Interviewer: The target is a peptidase inhibitor family I36 protein from Streptomyces.

Target sequence: MAGGTGTAGAAEAGPQTASDCPSGWFCVWAGQNYTGRMQKVAGTNEDLTQYAVFQSFKSWYNHGASCDFKWFSEKNHGGSSGIVPRGYKETGSVSRYMKSNTWVNCK

Starting minibinder: QLAAVRFTESQLSSREGARRVLRRFAEAAERGGSSHELWRRAPRVEEVLHERYGDREAAQDIWAVHMRPRQ

Here is the predicted structure of the unmutated complex.
Amino acid sequence: MAGGTGTAGAAEAGPQTASDCPSGWFCVWAGQNYTGRMQKVAGTNEDLTQYAVFQSFKSWYNHGASCDFKWFSEKNHGGSSGIVPRGYKETGSVSRYMKSNTWVNCK
Amino acid sequence: QLAAVRFTESQLSSREGARRVLRRFAEAAERGGSSHELWRRAPRVEEVLHERYGDREAAQDIWAVHMRPRQ
């Protein structure tokens, strides 16, 4: 089964702008305003708990090509969920987390 | 514009009070059709919930039920 290809590459120290998130990816940063360690994902991922930044991030960017990003609070798309529309980048003041994701409303 | 929405310190003196204030911001944003006001004005309340009361779920709950309007 060719399921989601959860790709969360190693976080790089140093990304300091939202543009460091490559086109086609959803990215999260440990710090506010797209600072600190960054991790990114593409595809559908049933278990993001292996990726530390996804468990405690303060800013995020959906740089996906055609879809909205849907996060879940539990693995395997369980628990509460929310949507980050395509192209949206946001920064918050407190840590947020997600344990799985998919993509919806694709064009 | 930050002065347009206020809350009292007594409302933030308990976890439940602070959650009610945060929910009020979310409801106002929903009625007004602009989540920008929510995310611009709510950080103080989210910080109180998270830092003072250890409430990591309040931010998740608001994020889960209130989609960002398109821009």

Designer: Every structure and every change in binding here is a prediction, not a measurement.

Interviewer: The first mutant is Trp39Asp + Ala64Ser + Arg68Ala. Binder Ala64 rests on target Trp71, Trp39 grazes target Arg96, and Arg68 grazes target Pro85 and Tyr88. Is binding tighter or looser?

Designer: Predicted to be far looser, with no reliable placement on the target. Serine may suit the aromatic Trp71 less than alanine does, but the edits can't be separated. The starting design remains the template, the best so far, on which each mutant is built and against which it is judged.

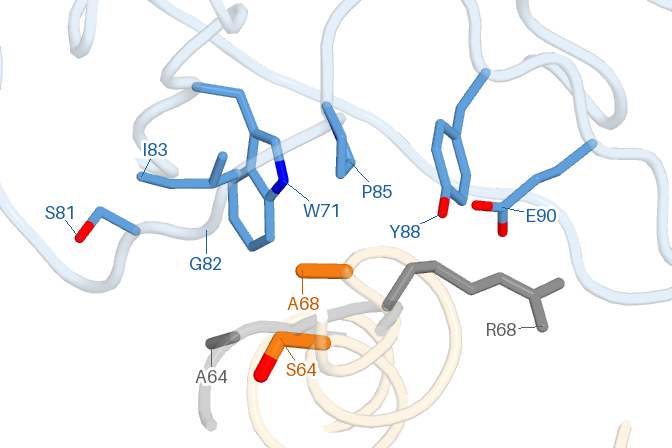
Ala64Ser + Arg68Ala near target Trp71, Pro85 and Tyr88, with old side chains gray, new ones orange and target residues blue. The close-ups each come from a single predicted structure, whose polar contacts are dashed; only those that persist from model to model count as bonds in the text.

Interviewer: Binder Gln60, on helix 4, lies against target Arg96 and Tyr97 and hydrogen-bonds to the latter's backbone. What happens with Gln60Lys?

Designer: Binding probably deteriorates sharply, and no clear binding mode emerges. Glutamine's amide both donates and accepts hydrogen bonds, whereas lysine only donates and would bring positive charge near Arg96.

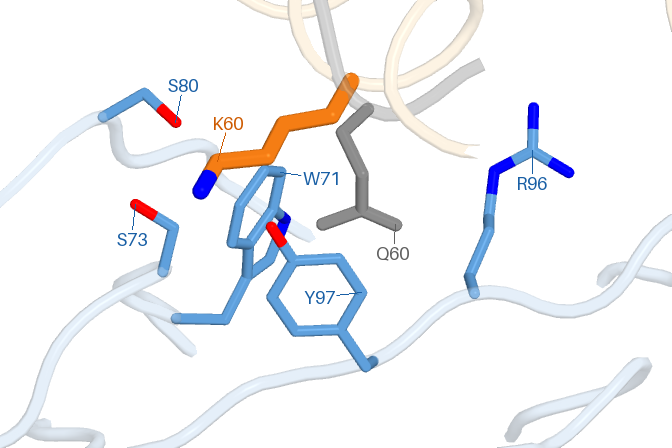
Gln60Lys laid onto the template's pose, beside target Arg96 and Tyr97.

Interviewer: Binder Trp63, one turn along, nestles among target Phe57, Trp60, Trp71, Val84, Arg96 and Met98. Is Trp63Phe likely to be harmful?

Designer: Yes, it is predicted to be very harmful. The mutant's position is uncertain, but the smaller ring presumably underfills this largely nonpolar pocket.

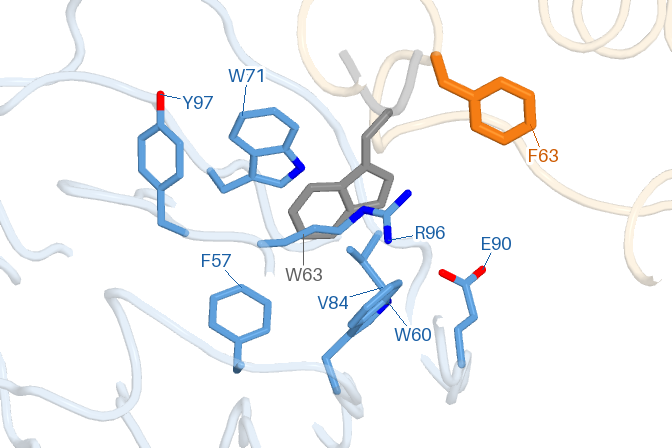
Trp63Phe laid onto the template's pose, among target Phe57, Trp60 and Trp71.

Interviewer: On binder helix 3, Trp39 skims target Arg96 and Pro43 skims target Ser93. Does Trp39Arg + Pro43Glu make a better or a worse binder?

Designer: A better one, as modelled, and it becomes the template. Arg39 forms a salt bridge with target Glu90. Glu43 hydrogen-bonds to target Ser93, rests on Val94 and pairs with Arg96. The binder shifts, losing some contacts while its Arg56 reaches target Ser95 and Tyr97. Complementary charges may help, as may removing a proline from a helix.

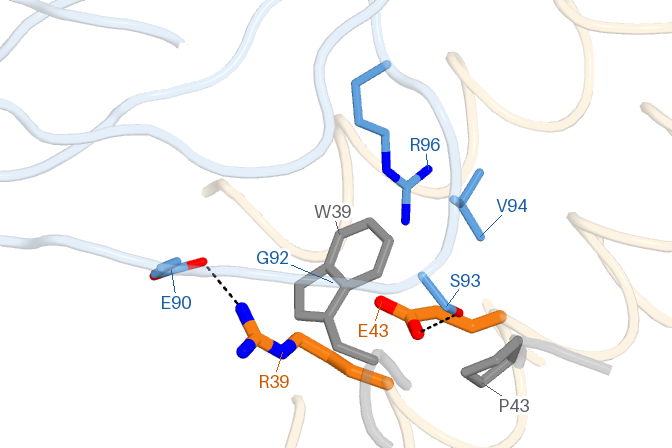
Trp39Arg + Pro43Glu near target Glu90, Ser93 and Arg96, with the old binder laid onto the new pose.

Interviewer: In this template, binder Trp63 keeps its pocket neighbours except target Val84. Is Trp63Phe tighter or looser here?

Designer: Far looser, by prediction. Phenylalanine loses target Phe57 and Met98, the binder moves, and its Met67 gives up a backbone hydrogen bond with target Ile83. The larger ring seems to seat this whole stretch of helix.

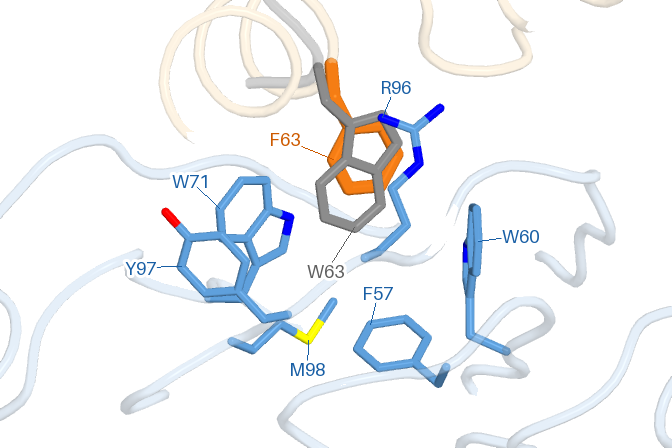
Trp63Phe among target Phe57, Trp60, Trp71 and Met98.

Interviewer: Binder Glu43 and Glu47 both engage target Ser93 and Val94, Glu43 also pairs with target Arg96, and Ala64 meets target Trp71. What happens with Glu43Asp + Glu47Leu + Ala64Thr?

Designer: Binding is expected to deteriorate. In a shifted pose, Asp43 still bonds to Ser93 but loses Val94 and Arg96, while Leu47 and Thr64 make only glancing contact. A weaker hold on that target loop could explain it, though threonine is also less suited to helices than alanine.

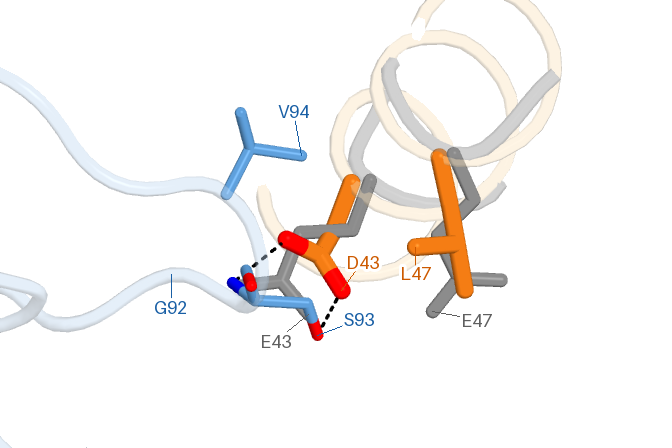
Glu43Asp + Glu47Leu near target Gly92, Ser93 and Val94, with the old binder laid onto the new pose.

Interviewer: Binder Arg56 hydrogen-bonds to target Gln55 and Ser95 and leans on Tyr97. Binder Glu47 bonds to target Ser93, and Arg68 brushes target Ser81. Is Glu47Ser + Arg56Glu + Arg68Leu likely to be harmful?

Designer: Yes, severely so in the prediction, which finds no dependable pose. I suspect Arg56Glu, since glutamate cannot donate hydrogen bonds as arginine does, but this mutant doesn't isolate it.

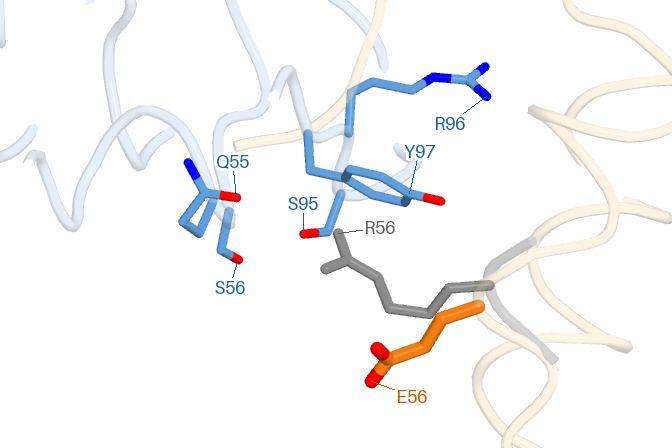
Arg56Glu laid onto the template's pose, near target Gln55, Ser95 and Tyr97.

Interviewer: Binder Asp61 hydrogen-bonds to target Ser80, and Trp63 occupies the pocket. Is Asp61Gln + Trp63Phe a better or a worse binder?

Designer: A worse one, as computed. Gln61 finds no lasting partner, and Phe63 misses target Phe57. The smaller ring is the likely cause, given how it fares alone.

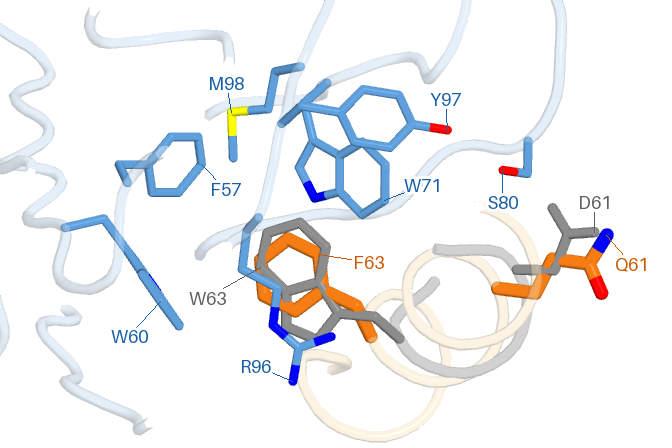
Asp61Gln + Trp63Phe near target Phe57, Trp71 and Ser80.

Interviewer: Binder Glu43 touches target Ser93, Val94 and Arg96. Is Glu43Asp alone tighter or looser?

Designer: Much looser, the prediction says. Aspartate keeps Val94 and the salt bridge but loses the Ser93 hydrogen bond, and binder Met67 loses its bond to target Ile83. Glutamate's extra carbon may let it reach Ser93 and Arg96 together, which neither Asp43 mutant manages.

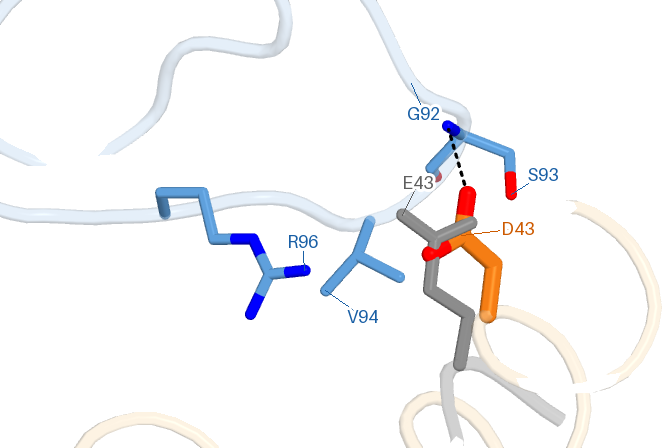
Glu43Asp beside target Ser93, Val94 and Arg96.

Interviewer: Binder Arg56, early in helix 4, holds the target backbone at Gln55 and Ser95. What happens with Arg56Pro?

Designer: Predicted binding deteriorates greatly, and the complex has no trustworthy arrangement. Proline can't supply those hydrogen bonds and may also distort the helix.

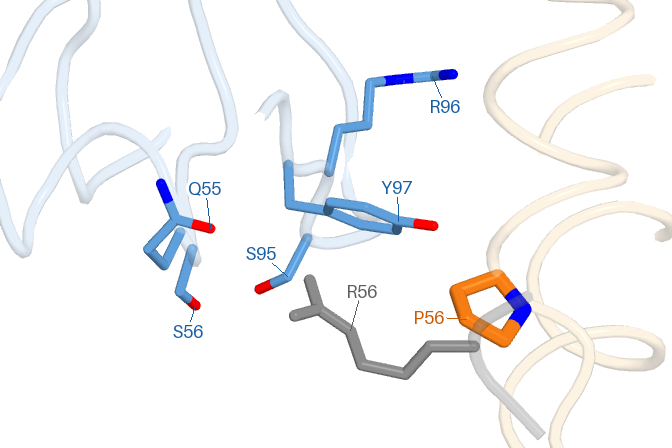
Arg56Pro near target Gln55, Ser95 and Tyr97.

Interviewer: Arg39Lys + Arg56Ala changes that same arginine and the one paired with target Glu90. Is it likely to be harmful?

Designer: Yes, a large loss is expected. Lys39 hardly reaches Glu90, and Ala56 only brushes target Tyr97, without the hydrogen bonds. Arginine's length and hydrogen-bonding tip seem important at position 56, though the lysine may contribute to the loss.

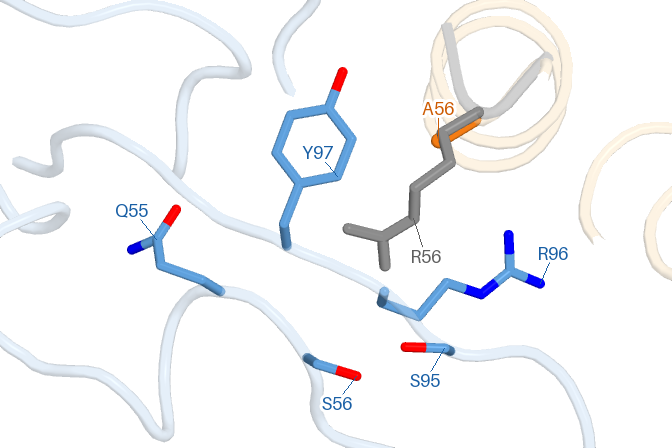
Arg56Ala near target Gln55, Ser95 and Tyr97.

Interviewer: Back to binder Asp61, bonded to target Ser80, and Trp63 in the pocket. Does Asp61Glu + Trp63Phe bind better or worse?

Designer: Worse, as modelled. Glu61 only skims Ser80, and Phe63 loses target Phe57 and Met98. Both mutants that also change position 61 suffer less than Trp63Phe alone, which suggests the Ser80 bond is secondary.

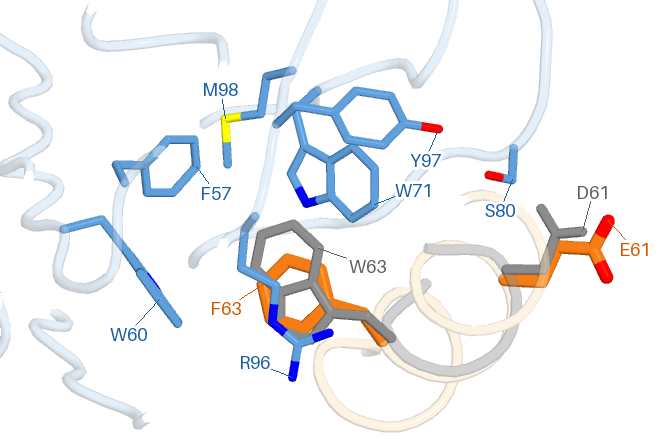
Asp61Glu + Trp63Phe near target Phe57, Ser80 and Met98.

Interviewer: Binder His50, on helix 3, just reaches target Ser95. Is His50Val tighter or looser?

Designer: Predicted to be tighter, so this mutant is the new template. Val50 only grazes target Val94. A small nonpolar side chain may suit that neighbour, but so light a contact doesn't explain the gain.

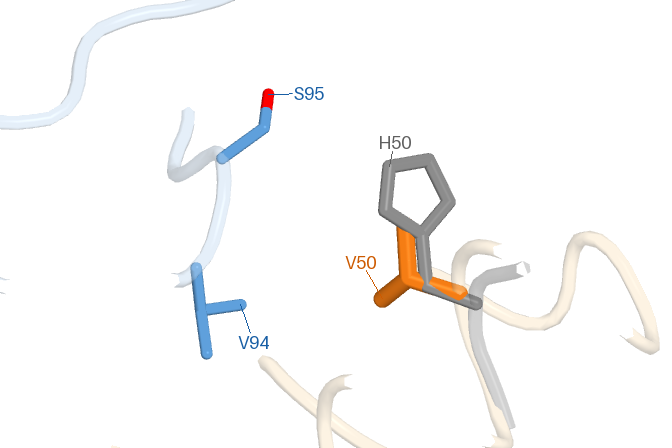
His50Val beside target Val94 and Ser95.

Interviewer: Binder Ile62, on helix 4, has no persistent contact with the target. What happens with Ile62Leu?

Designer: Binding is expected to improve, and the edit joins the template. Leucine has no partner on the target either, and binder Glu43 loses its salt bridge to target Arg96, so the contacts offer no explanation. Leucine favors helices more than isoleucine does and might steady this one.

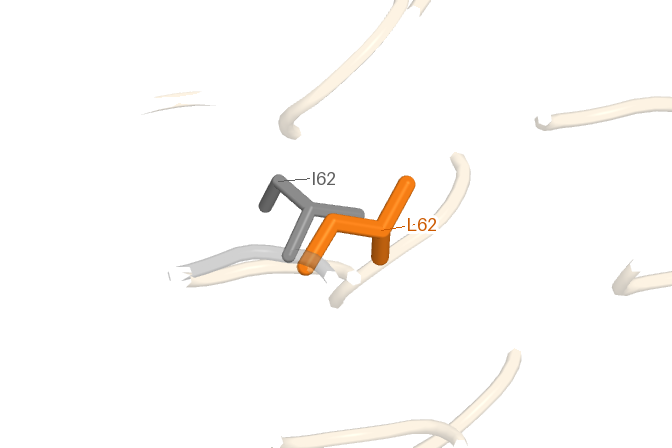
Ile62Leu, with no target residue close enough to be drawn.

Interviewer: Binder Trp63 still sits among target Phe57, Trp60, Trp71, Arg96 and Met98. Is Trp63Arg likely to be harmful?

Designer: Yes, the computed loss is large. Arginine pairs with target Glu90 but abandons Phe57, Trp71 and Met98 and brings its charge close to Arg96. A salt bridge apparently can't replace the aromatic packing.

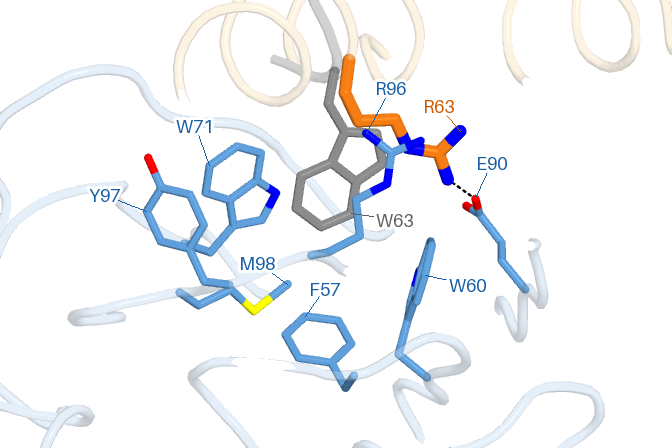
Trp63Arg near target Trp60, Glu90 and Arg96.

Interviewer: Binder Met67 lies on target Trp71, Gly82 and Val84 and bonds backbone to backbone with Ile83, which binder Pro69 also touches. Ser35, in a binder loop, has no regular target contact. Is Ser35Arg + Met67Gln + Pro69Val better or worse?

Designer: A better binder by prediction, and all three edits enter the template. Gln67 stays against Trp71 and Gly82 while hydrogen-bonding to Trp71 and the Ile83 backbone. Arg35 and Val69 make no lasting contact, but binder Arg70 now meets target Tyr88 and pairs with Glu90. Binder Trp63 loses target Met98. The amide may suit the pocket's edge, and removing proline may free the tail, but no single edit can take the credit.

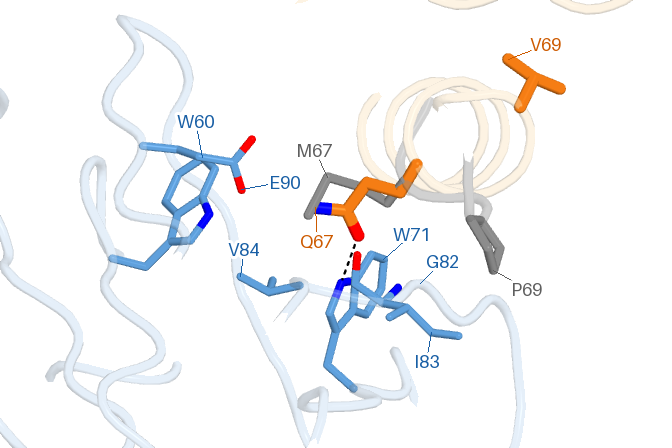
Met67Gln + Pro69Val near target Trp71, Gly82 and Ile83.

Interviewer: Binder Arg39 now only brushes target Glu90, while Glu43 bonds to target Ser93 and rests on Val94. Is Arg39Ala + Glu43Trp tighter or looser?

Designer: Far looser, as computed. Ala39 is out of steady contact, and Trp43 keeps only Val94. Binder Ala59 also loses a backbone hydrogen bond to target Arg96. As with Glu43Asp alone, the missing Ser93 bond may matter.

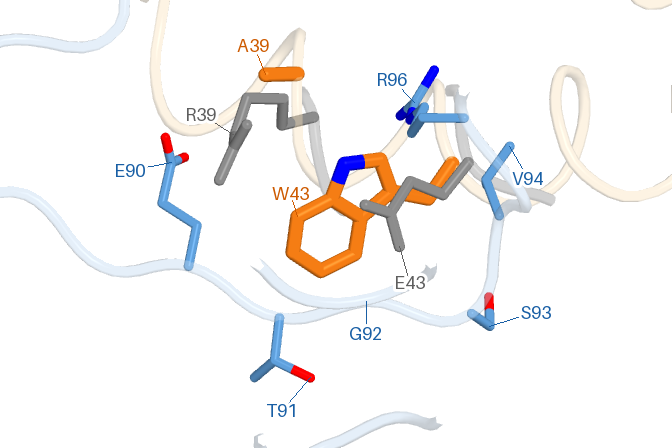
Arg39Ala + Glu43Trp near target Glu90, Ser93 and Val94.

Interviewer: Binder Gln60 still lies against target Tyr97 and bonds to its backbone. What happens with Gln60Trp?

Designer: Modelled binding deteriorates steeply. The new ring spreads over target Trp71, Arg96, Tyr97 and Met98, but the backbone bond disappears and binder Gln67 loses target Trp71 and Gly82. The added bulk probably displaces more useful interactions.

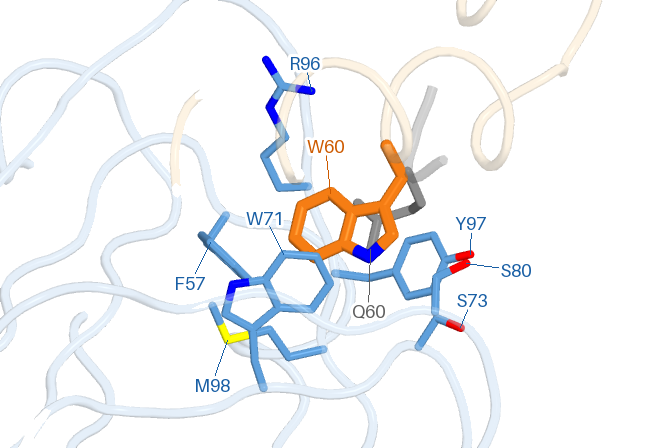
Gln60Trp among target Trp71, Arg96, Tyr97 and Met98.

Interviewer: Which design is best overall?

Designer: The one carrying Ser35Arg + Trp39Arg + Pro43Glu + His50Val + Ile62Leu + Met67Gln + Pro69Val. It is predicted to bind far better than the start, with a confidently modelled interface.

Its sequence: QLAAVRFTESQLSSREGARRVLRRFAEAAERGGSRHELRRRAERVEEVLVERYGDREAAQDLWAVHQRVRQ

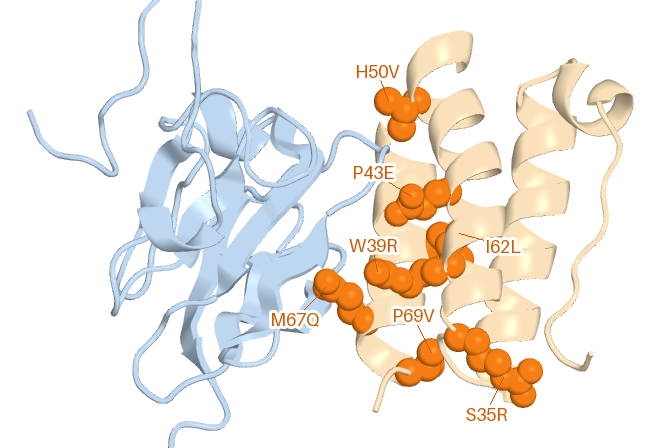
The final complex, with the target pale blue, the binder pale orange and side chains that differ from the start as orange spheres.

Interviewer: What does this target want from a binder?

Designer: On binder helix 4, the predictions favor tryptophan at 63 to fill the pocket of target Phe57, Trp60, Trp71 and Arg96. Around it they favor side chains that hydrogen-bond to the target's backbone: arginine at 56 for Gln55, Ser95 and Arg96, and glutamine at 60 for Tyr97. The best design also sets Gln67 and the small Ala64 against target Trp71, and Arg70 against target Glu90, though none is tested alone.

On helix 3, they favor glutamate at 43, which with binder Glu46 and Glu47 engages the target loop bearing Ser93, Val94 and Arg96. Valine at 50 and leucine at 62 are preferred despite little or no contact.

They argue against phenylalanine or arginine at 63, lysine or tryptophan at 60, replacing the arginine at 56, and shortening the acid at 43.